# Mutating an antibody Fv against a bacterial TusA family sulfurtransferase

The surface that this antibody covers on its target, a bacterial sulfurtransferase of the TusA family, runs from an early strand through a loop and along a helix, with a patch of another helix beside it. It mixes exposed hydrophobic side chains with charged ones. No design described here has been made or assayed, so all structures and binding effects are computed predictions.

Target sequence: MDVKEDHLLDARGLKCPMPSVKTALALEQLESGGIVKVIIDDPVSRNDLPQWVKGNGHHVLGIEEKDDCVEVYVKKGGG

Starting Fv: VH: EVQLQQSGPELVKPGASVKVSCKASGYTFTYYPMYWVKQSHGKSLEWIGYIYTDTGGASYNQKFKGKATLTVDKSSSTAFMHLNSLTSEDSAVYYCAREGPGEGELKQYWGQGTSVTVSS VL: DIVLTQSPASLAVSLGQRATISCKASQSTTRYFGIIINWYQQKPGQPPKLLIYANSYLASAIPARFSGSGSGTDFTLNIHPVQEEDAATYYCQQISPSPQTFGGGTKLEIK

Predicted complex (target, then binder):
């Protein structure tokens, strides 16, 4: 991604729903339009985190696959 | 080896301030928030707040707003908690803690605790 | 704020038996994920040690004789079979919603 995150959240080792819980907490500290890069390795959270993001008025800017994890870029919505 | 080393015990007078440090080693400091917890003697734990070590953004339990201020120094991989206007109610052991991956599963790492004693 | 009430405040259990510790939340929540509970063991002079996270997942290196269950407002930690090293104080922690809160603790003794 050519997107610069405002906050990096390493959520590896966490199982669903914990990556979404931590992402929600991180987004509370950002202004609208703020970007969190979330690193996950839980297969269930790979699907659940993007769904939670979209379902709560936020945006998935992109998902980058790495060897042992997935990086999800989340943009805080307007509210 | 992930390690959180806290500053030593503090004995202070009412009305004073203290700054507790928590030096992290063995991991990338900016990848994980730092949590702070209070435990009064013989009592349960209280969540104070946490700070994102990459941005310095902090979230506080409302009970501790105005009492505690969380900061970080990325260059020294150290988190700080400043307590102001101390009273006997602030006497406690204070912990820093980090949550994140260990070897394949969730693990928490806790500092050894810093005893703060406020006496008149 | 969610108040967590642990029961019993203390219990004594024979080696090899089951210890059951309750954590009840003062109210439910419809925010995001419902109430999410961690469980901790604490021995004198030591920081808390995470046993169970997100209601029922074992933390790293925790033996399977520890188990967590529950949802809504009623949560339980079970220890079976109880061993001598399990003598400690146990705390539940609610980690969502904010602010996070802890239960008052349950002291487990081996009789």
């Amino acid at each position: 991604m050519d997107v610069k995150e405002d906050h990096l959240l390493d959520a590896r080792g966490l199982k669903c729903p914990m990556p979404s819980v931590k992402t929600a907490l991180a987004l509370e500290q950002l202004e609208s339009g703020g970007i969190v890069k979330v690193i996950i390795d839980d297969p269930v959270s790979r699907n659940d985190l993007p769904q939670w993001v979209k379902g709560n008025g936020h945006h998935v800017l992109g998902i980058e696959e790495k060897d042992d994890c997935v990086e999800v870029y989340v943009k805080k919505g307007g509210g | 080896e992930v390690q959180l080393q806290q500053s030593g015990p503090e004995l202070v007078k009412p009305g004073a301030s203290v700054k507790v440090s928590c030096k992290a080693s063995g991991y990338t400091f900016t990848y994980y928030p730092m949590y702070w917890v209070k435990q009064s003697h013989g009592k349960s734990l209280e969540w104070i707040g946490y700070i994102y070590t990459d941005t310095g953004g902090a979230s506080y339990n409302q009970k501790f707003k105005g009492k505690a201020t969380l900061t970080v120094d990325k260059s020294s991989s150290t988190a700080f908690m400043h307590l102001n206007s101390l009273t006997s109610e602030d006497s406690a052991v204070y912990y820093c803690a980090r949550e994140g991956p260990g070897e394949g599963e969730l693990k928490q790492y806790w500092g050894q605790g810093t005893s703060v004693t406020v006496s008149s | 704020d969610i108040v967590l009430t642990q029961s019993p405040a203390s219990l004594a259990v024979s080696l090899g038996q089951r210890a059951t510790i309750s954590c009840k939340a003062s109210q439910s929540t419809t925010r995001y994920f419902g109430i999410i509970i961690n469980w901790y063991q604490q021995k004198p002079g030591q920081p808390p040690k995470l046993l169970i996270y997100a209601n029922s997942y074992l933390a790293s290196a925790i033996p399977a004789r520890f188990s967590g269950s529950g949802s809504g407002t009623d949560f339980t930690l079970n220890i079976h079979p109880v061993q001598e090293e399990d003598a400690a104080t146990y705390y539940c922690q609610q980690i969502s919603p904010s602010p996070q809160t802890f239960g008052g603790g349950t002291k487990l003794e081996i009789k």

Numbering is sequential along each chain and follows no antibody scheme. Antibody residues are marked heavy or light, and unmarked residues belong to the target. Each trial mutates the working design, the best so far, and is compared with it.

## Heavy Y52D

Heavy Y52D makes predicted binding much weaker. The tyrosine, in CDR-H2, lies against H7, A26 and Q29, whereas the aspartate variant cannot be placed reliably on the target. A short, charged side chain probably cannot cover the surface that the ring spans.

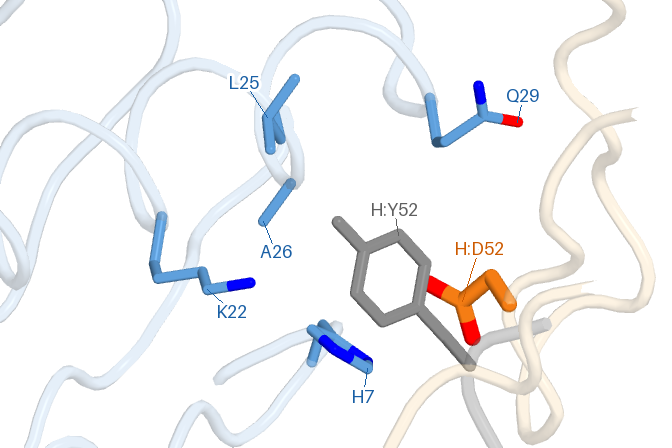
Heavy Y52D near H7, A26 and Q29, with the old side chain gray, the new one orange and target residues blue. Dashes in these pictures mark polar contacts in a single prediction; a bond that most other predictions lack is treated as absent in the text.

## Heavy T55P

With heavy T55P, predicted binding is essentially unchanged. This CDR-H2 threonine only grazes D6 and H7, while proline rests against H7. Heavy P101 gains contact with D10, but heavy E105 loses its salt bridge to K15, and these shifts may cancel. The threonine stays.

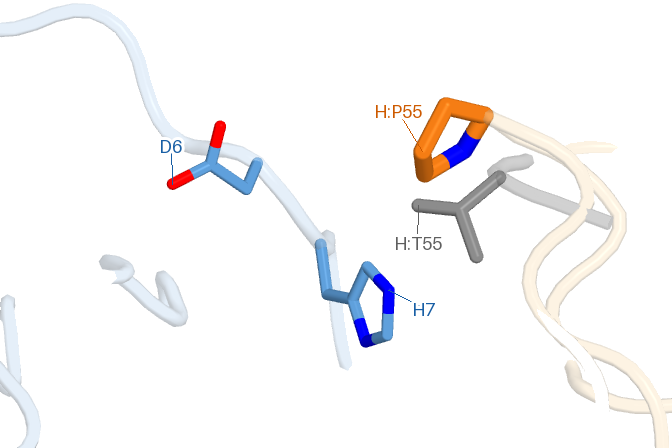
Heavy T55P beside D6 and H7.

## Light Y57D

Light Y57D is predicted to bind far worse. In CDR-L2, the tyrosine leans on K15 and hydrogen-bonds to the C16 backbone. Aspartate could in principle pair with the lysine, but no dependable complex emerges, suggesting that the ring's reach and packing matter more than charge.

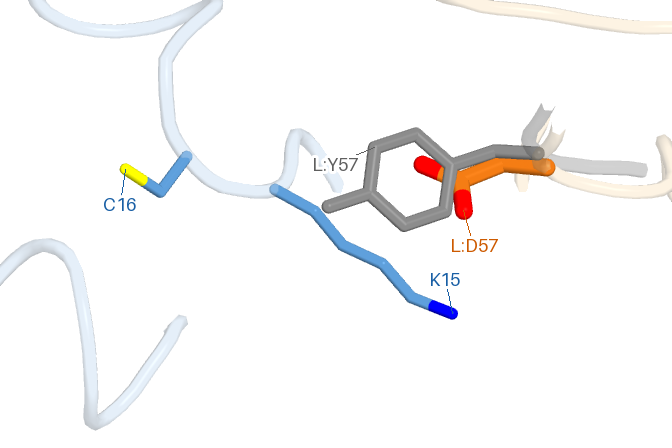
Light Y57D with K15 and C16.

## Heavy T30I and light F33T

Together, heavy T30I and light F33T score far below the working design, and the binding mode becomes uncertain. Heavy T30, in CDR-H1, has no lasting target contact, while light F33, in CDR-L1, sits against S20, V21 and W52. Losing that ring is the likelier cause, though the pairing prevents a firm assignment.

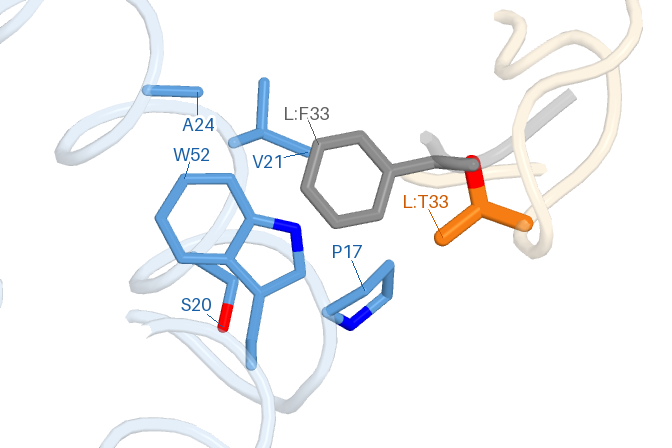
Light F33T near S20, V21 and W52, with the variant overlaid on the earlier design's pose.

## Heavy E99Y

Heavy E99Y is expected to hurt binding severely. The CDR-H3 glutamate forms a salt bridge with K22, and with tyrosine the Fv finds no convincing placement. A bulky, neutral ring presumably leaves the lysine without its counter-charge.

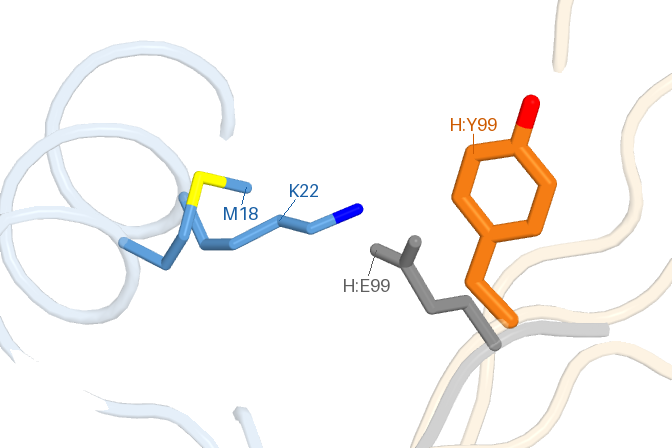
Heavy E99Y with M18 and K22.

## Heavy L106I and light F33Y

Predicted binding is greatly reduced by heavy L106I with light F33Y, and the complex is no longer well defined. Branching nearer the backbone could disturb how heavy 106, in CDR-H3, meets L14. Equally, an added hydroxyl could fit poorly where light F33 meets V21 and W52. The two effects cannot be separated.

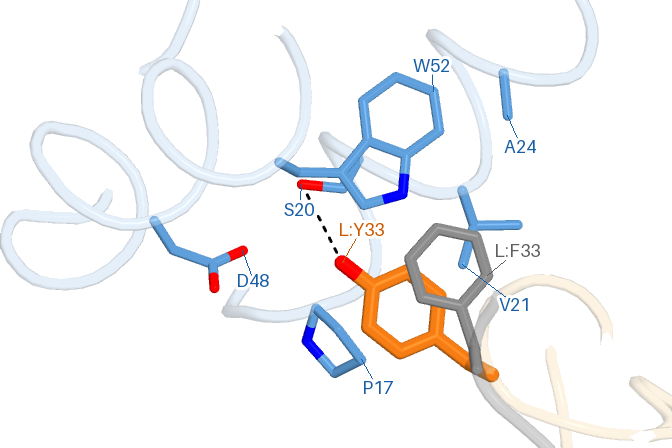
Light F33Y among S20, V21, D48 and W52.

## Heavy T55I

Heavy T55I makes predicted binding stronger and enters the working design. Isoleucine packs against H7, which threonine only brushes. Heavy P101 gains contact with D10, and light R31 loses a salt bridge to E28. Proline also reaches H7 without benefit, so the advantage may lie in isoleucine's larger hydrophobic surface or its different backbone preferences.

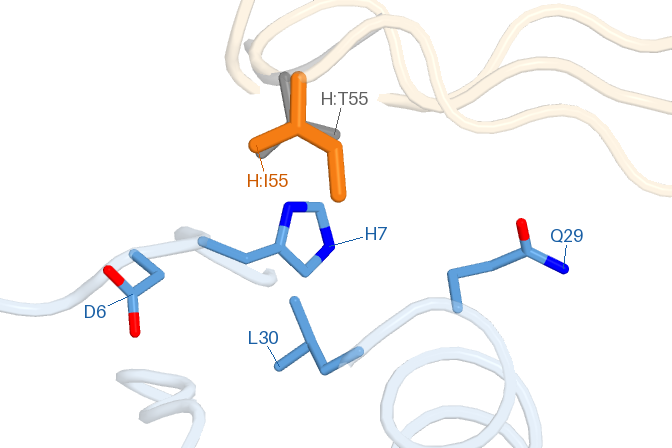
Heavy T55I with D6, H7, Q29 and L30.

## Light Y53L

The light Y53L variant scores below the working design. Both residues at this framework position contact M18, but heavy P101 slips away from D10 in the variant. The broad ring may seat the Fv better than leucine does, although the local contacts do not show how.

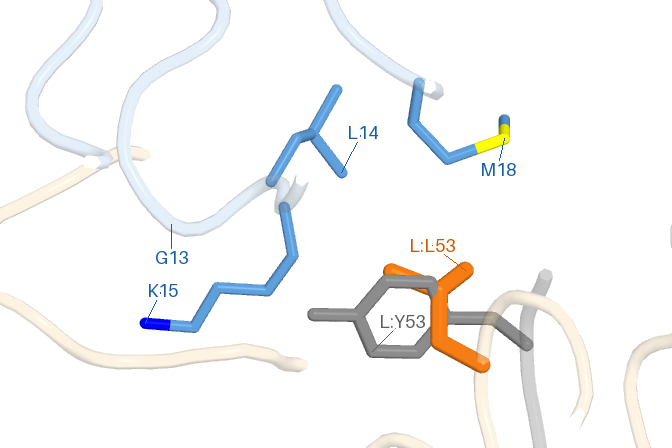
Light Y53L near L14, K15 and M18.

## Heavy Y52V and heavy P101M

Combining heavy Y52V with heavy P101M leaves predicted binding far weaker, with no trustworthy pose. In the working design, heavy Y52 now adds a hydrogen bond to the A26 backbone, and heavy P101 rests on D10 and R12. Valine lacks the tyrosine's reach and hydroxyl, while methionine may loosen CDR-H3. Either could be responsible.

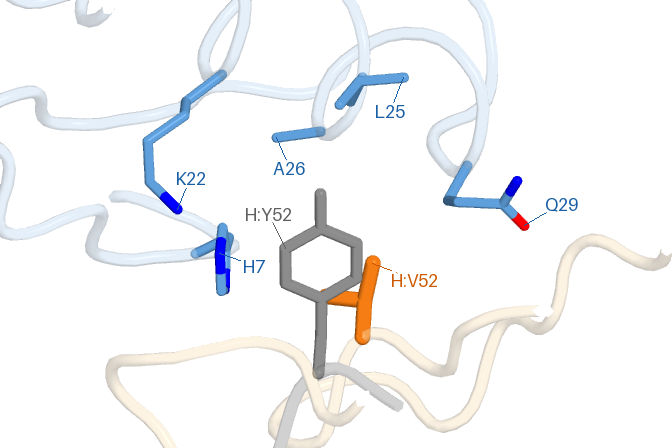
Heavy Y52V near H7, A26 and Q29.

## Light F33L and light A54V

Light F33L plus light A54V is predicted to bind much worse, and its position on the target is unresolved. Leucine removes the flat ring lying against S20, V21, A24 and W52. Valine adds bulk in CDR-L2, where alanine already touches M18. Lost packing and crowding are both plausible.

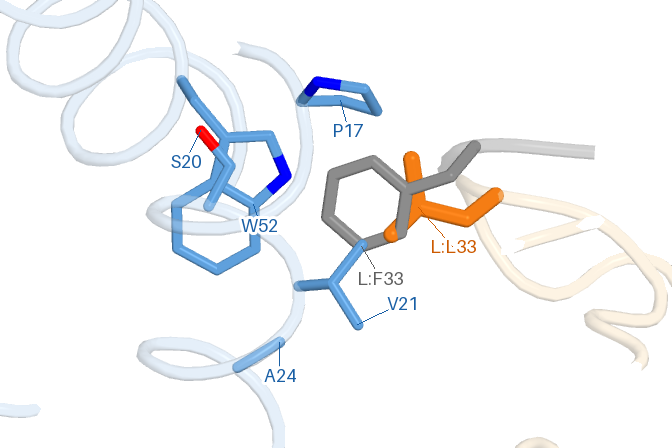
Light F33L near S20, V21, A24 and W52.

## Heavy Y52K and light S96G

Predicted binding is reduced with heavy Y52K and light S96G. Lysine keeps contact with H7 and A26 and hydrogen-bonds to the backbone of A26 and E28, but gives up Q29, and heavy I55 leaves H7. In CDR-L3, glycine loses the serine's faint contact with V21. New contacts from heavy Y50 to L25 and light I95 to V21 apparently do not compensate.

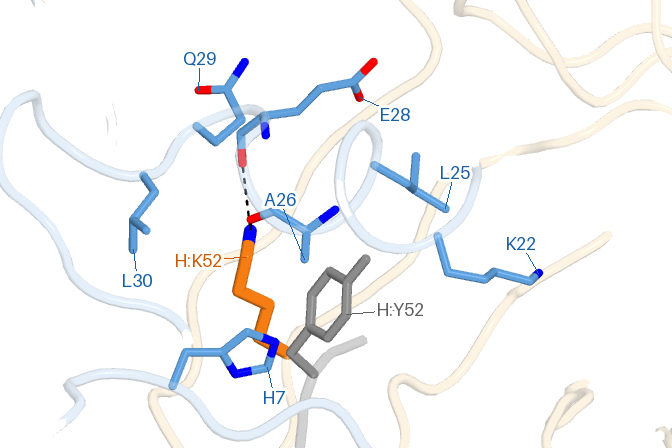
Heavy Y52K with H7, A26, E28 and Q29.

## Heavy Y52W and heavy I55V

Heavy Y52W with heavy I55V is expected to hurt binding. Tryptophan keeps the tyrosine's packing partners and adds L9, but lacks the hydrogen bond to A26, while the shorter valine only skims D6 and H7. Heavy Y50 gains L25, and heavy D54 loses its bond to the L8 backbone. Both mutations could contribute by unsettling CDR-H2.

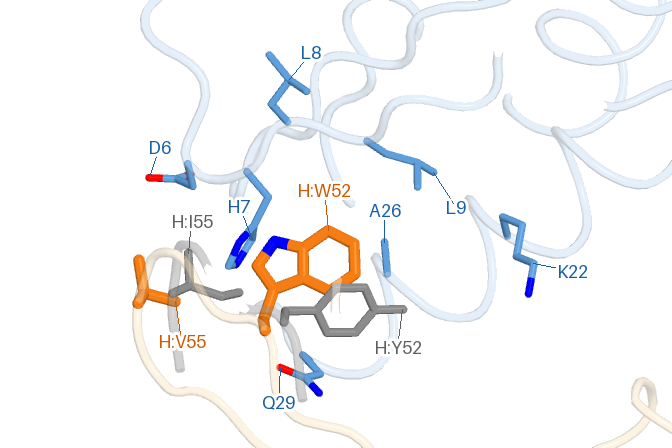
Heavy Y52W and heavy I55V near D6, H7, L9, A26 and Q29.

## Heavy Y52F and light I36V

The pair heavy Y52F and light I36V is predicted to bind worse. Without the hydroxyl, the ring retains only H7, and heavy I55 loses its hold on that histidine. In CDR-L1, valine merely brushes M18 and V21, where isoleucine packs against M18. The hydroxyl may anchor the ring, but its effect is not isolated.

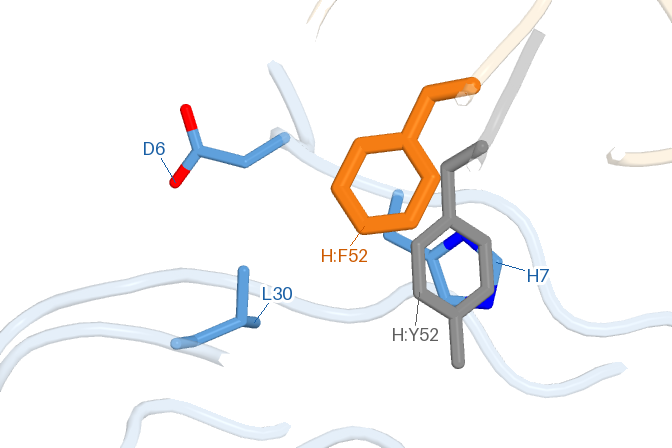
Heavy Y52F near D6, H7 and L30, with the old binder overlaid on the new pose.

## Heavy L106F and light I36L

With heavy L106F and light I36L, predicted binding is improved, and both are carried forward. Phenylalanine lies across G13 and L14, whereas the heavy-chain leucine contacts L14 and makes a backbone hydrogen bond to G13 that is no longer seen. Light L36 exchanges firm packing on M18 for glancing contact with P17, M18 and V21. A flat ring may suit the exposed surface at glycine, though credit belongs to the pair.

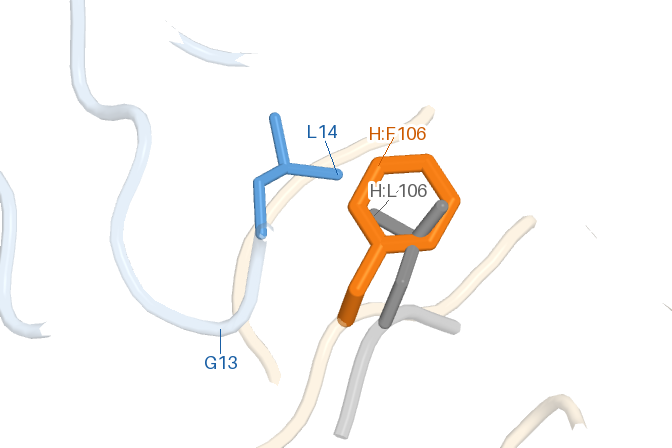
Heavy L106F against G13 and L14.

## Light R31G and light Q100L

Light R31G with light Q100L scores above the working design, and both are kept. Neither position, in CDR-L1 and CDR-L3 respectively, holds the target consistently before or after mutation. The contacts therefore do not explain the gain, which might reflect altered loop shape.

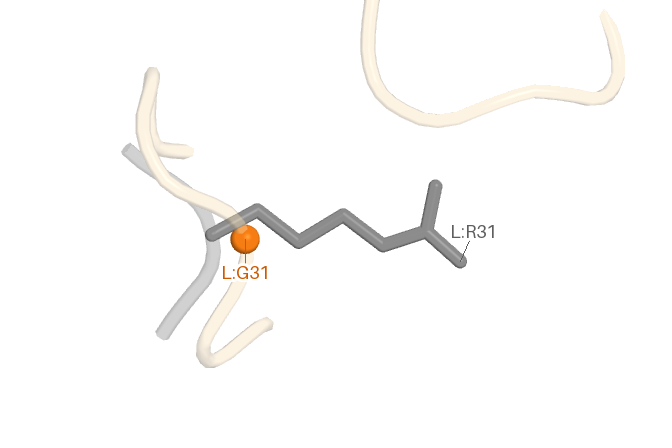
Light R31G, with no target residue near enough to draw.

## Heavy Y52W

On its own, heavy Y52W makes predicted binding weaker. Tryptophan again adds L9 and forfeits the hydrogen bond to A26. Heavy Y50 gains a bond to the L25 backbone, while light Y53 loses one to the K15 backbone. Extra ring area seems a poor substitute for the tyrosine's fit.

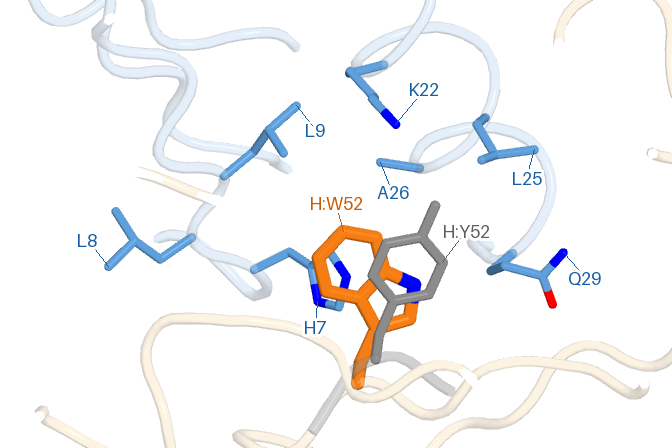
Heavy Y52W with H7, L9, A26 and Q29.

## Heavy D54S and heavy E99Y

Heavy D54S with heavy E99Y scores far below the working design. Serine keeps the aspartate's hydrogen bond to H7, but neither its packing there nor its bond to the L8 backbone. Heavy Y99 only grazes K22, with no salt bridge. Heavy Y52 gains a bond to the L25 backbone, and light Y53 loses its bond to K15. Since heavy E99Y alone is very damaging in the earlier model, the serine's share is uncertain.

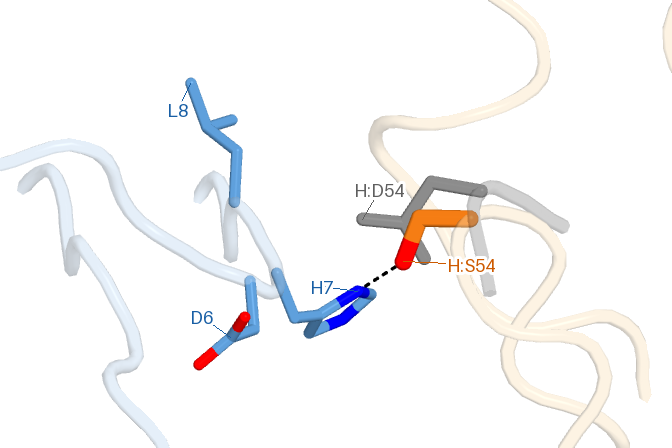
Heavy D54S with D6, H7 and L8.

## What the target favors

The best design carries heavy T55I and L106F with light R31G, I36L and Q100L. It is predicted to bind far better than the starting Fv, with a confidently modelled interface.

Final Fv: VH: EVQLQQSGPELVKPGASVKVSCKASGYTFTYYPMYWVKQSHGKSLEWIGYIYTDIGGASYNQKFKGKATLTVDKSSSTAFMHLNSLTSEDSAVYYCAREGPGEGEFKQYWGQGTSVTVSS VL: DIVLTQSPASLAVSLGQRATISCKASQSTTGYFGILINWYQQKPGQPPKLLIYANSYLASAIPARFSGSGSGTDFTLNIHPVQEEDAATYYCQQISPSPLTFGGGTKLEIK

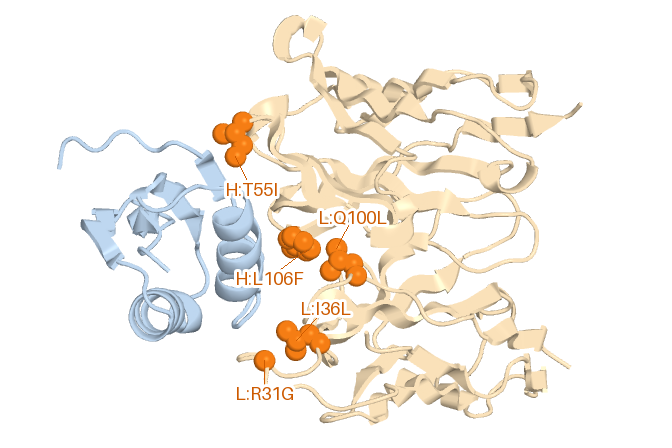
The final complex, with the target pale blue, the binder pale orange and mutated side chains as orange spheres.

The predictions favor an acidic side chain at heavy 99 facing K22, which heavy Y35 also hydrogen-bonds. They favor tyrosine at heavy 52 against H7, A26 and Q29, at light 57 against K15 and C16, and at light 53 over M18. Isoleucine suits heavy 55 beside H7.

Evidence from paired mutations is less direct, but it supports phenylalanine at light 33 against V21 and W52, and at heavy 106 over G13 and L14, the latter alongside light L36. Heavy D54, heavy P101 and the small light A54 also hold contacts worth preserving, though none is tested alone.

Above all, the predictions disfavor removing the charge partner of K22 and replacing the tyrosines at heavy 52 or light 57 with aspartate. Even a larger ring at heavy 52 is expected to hurt, so added contact should not come at the expense of an existing fit.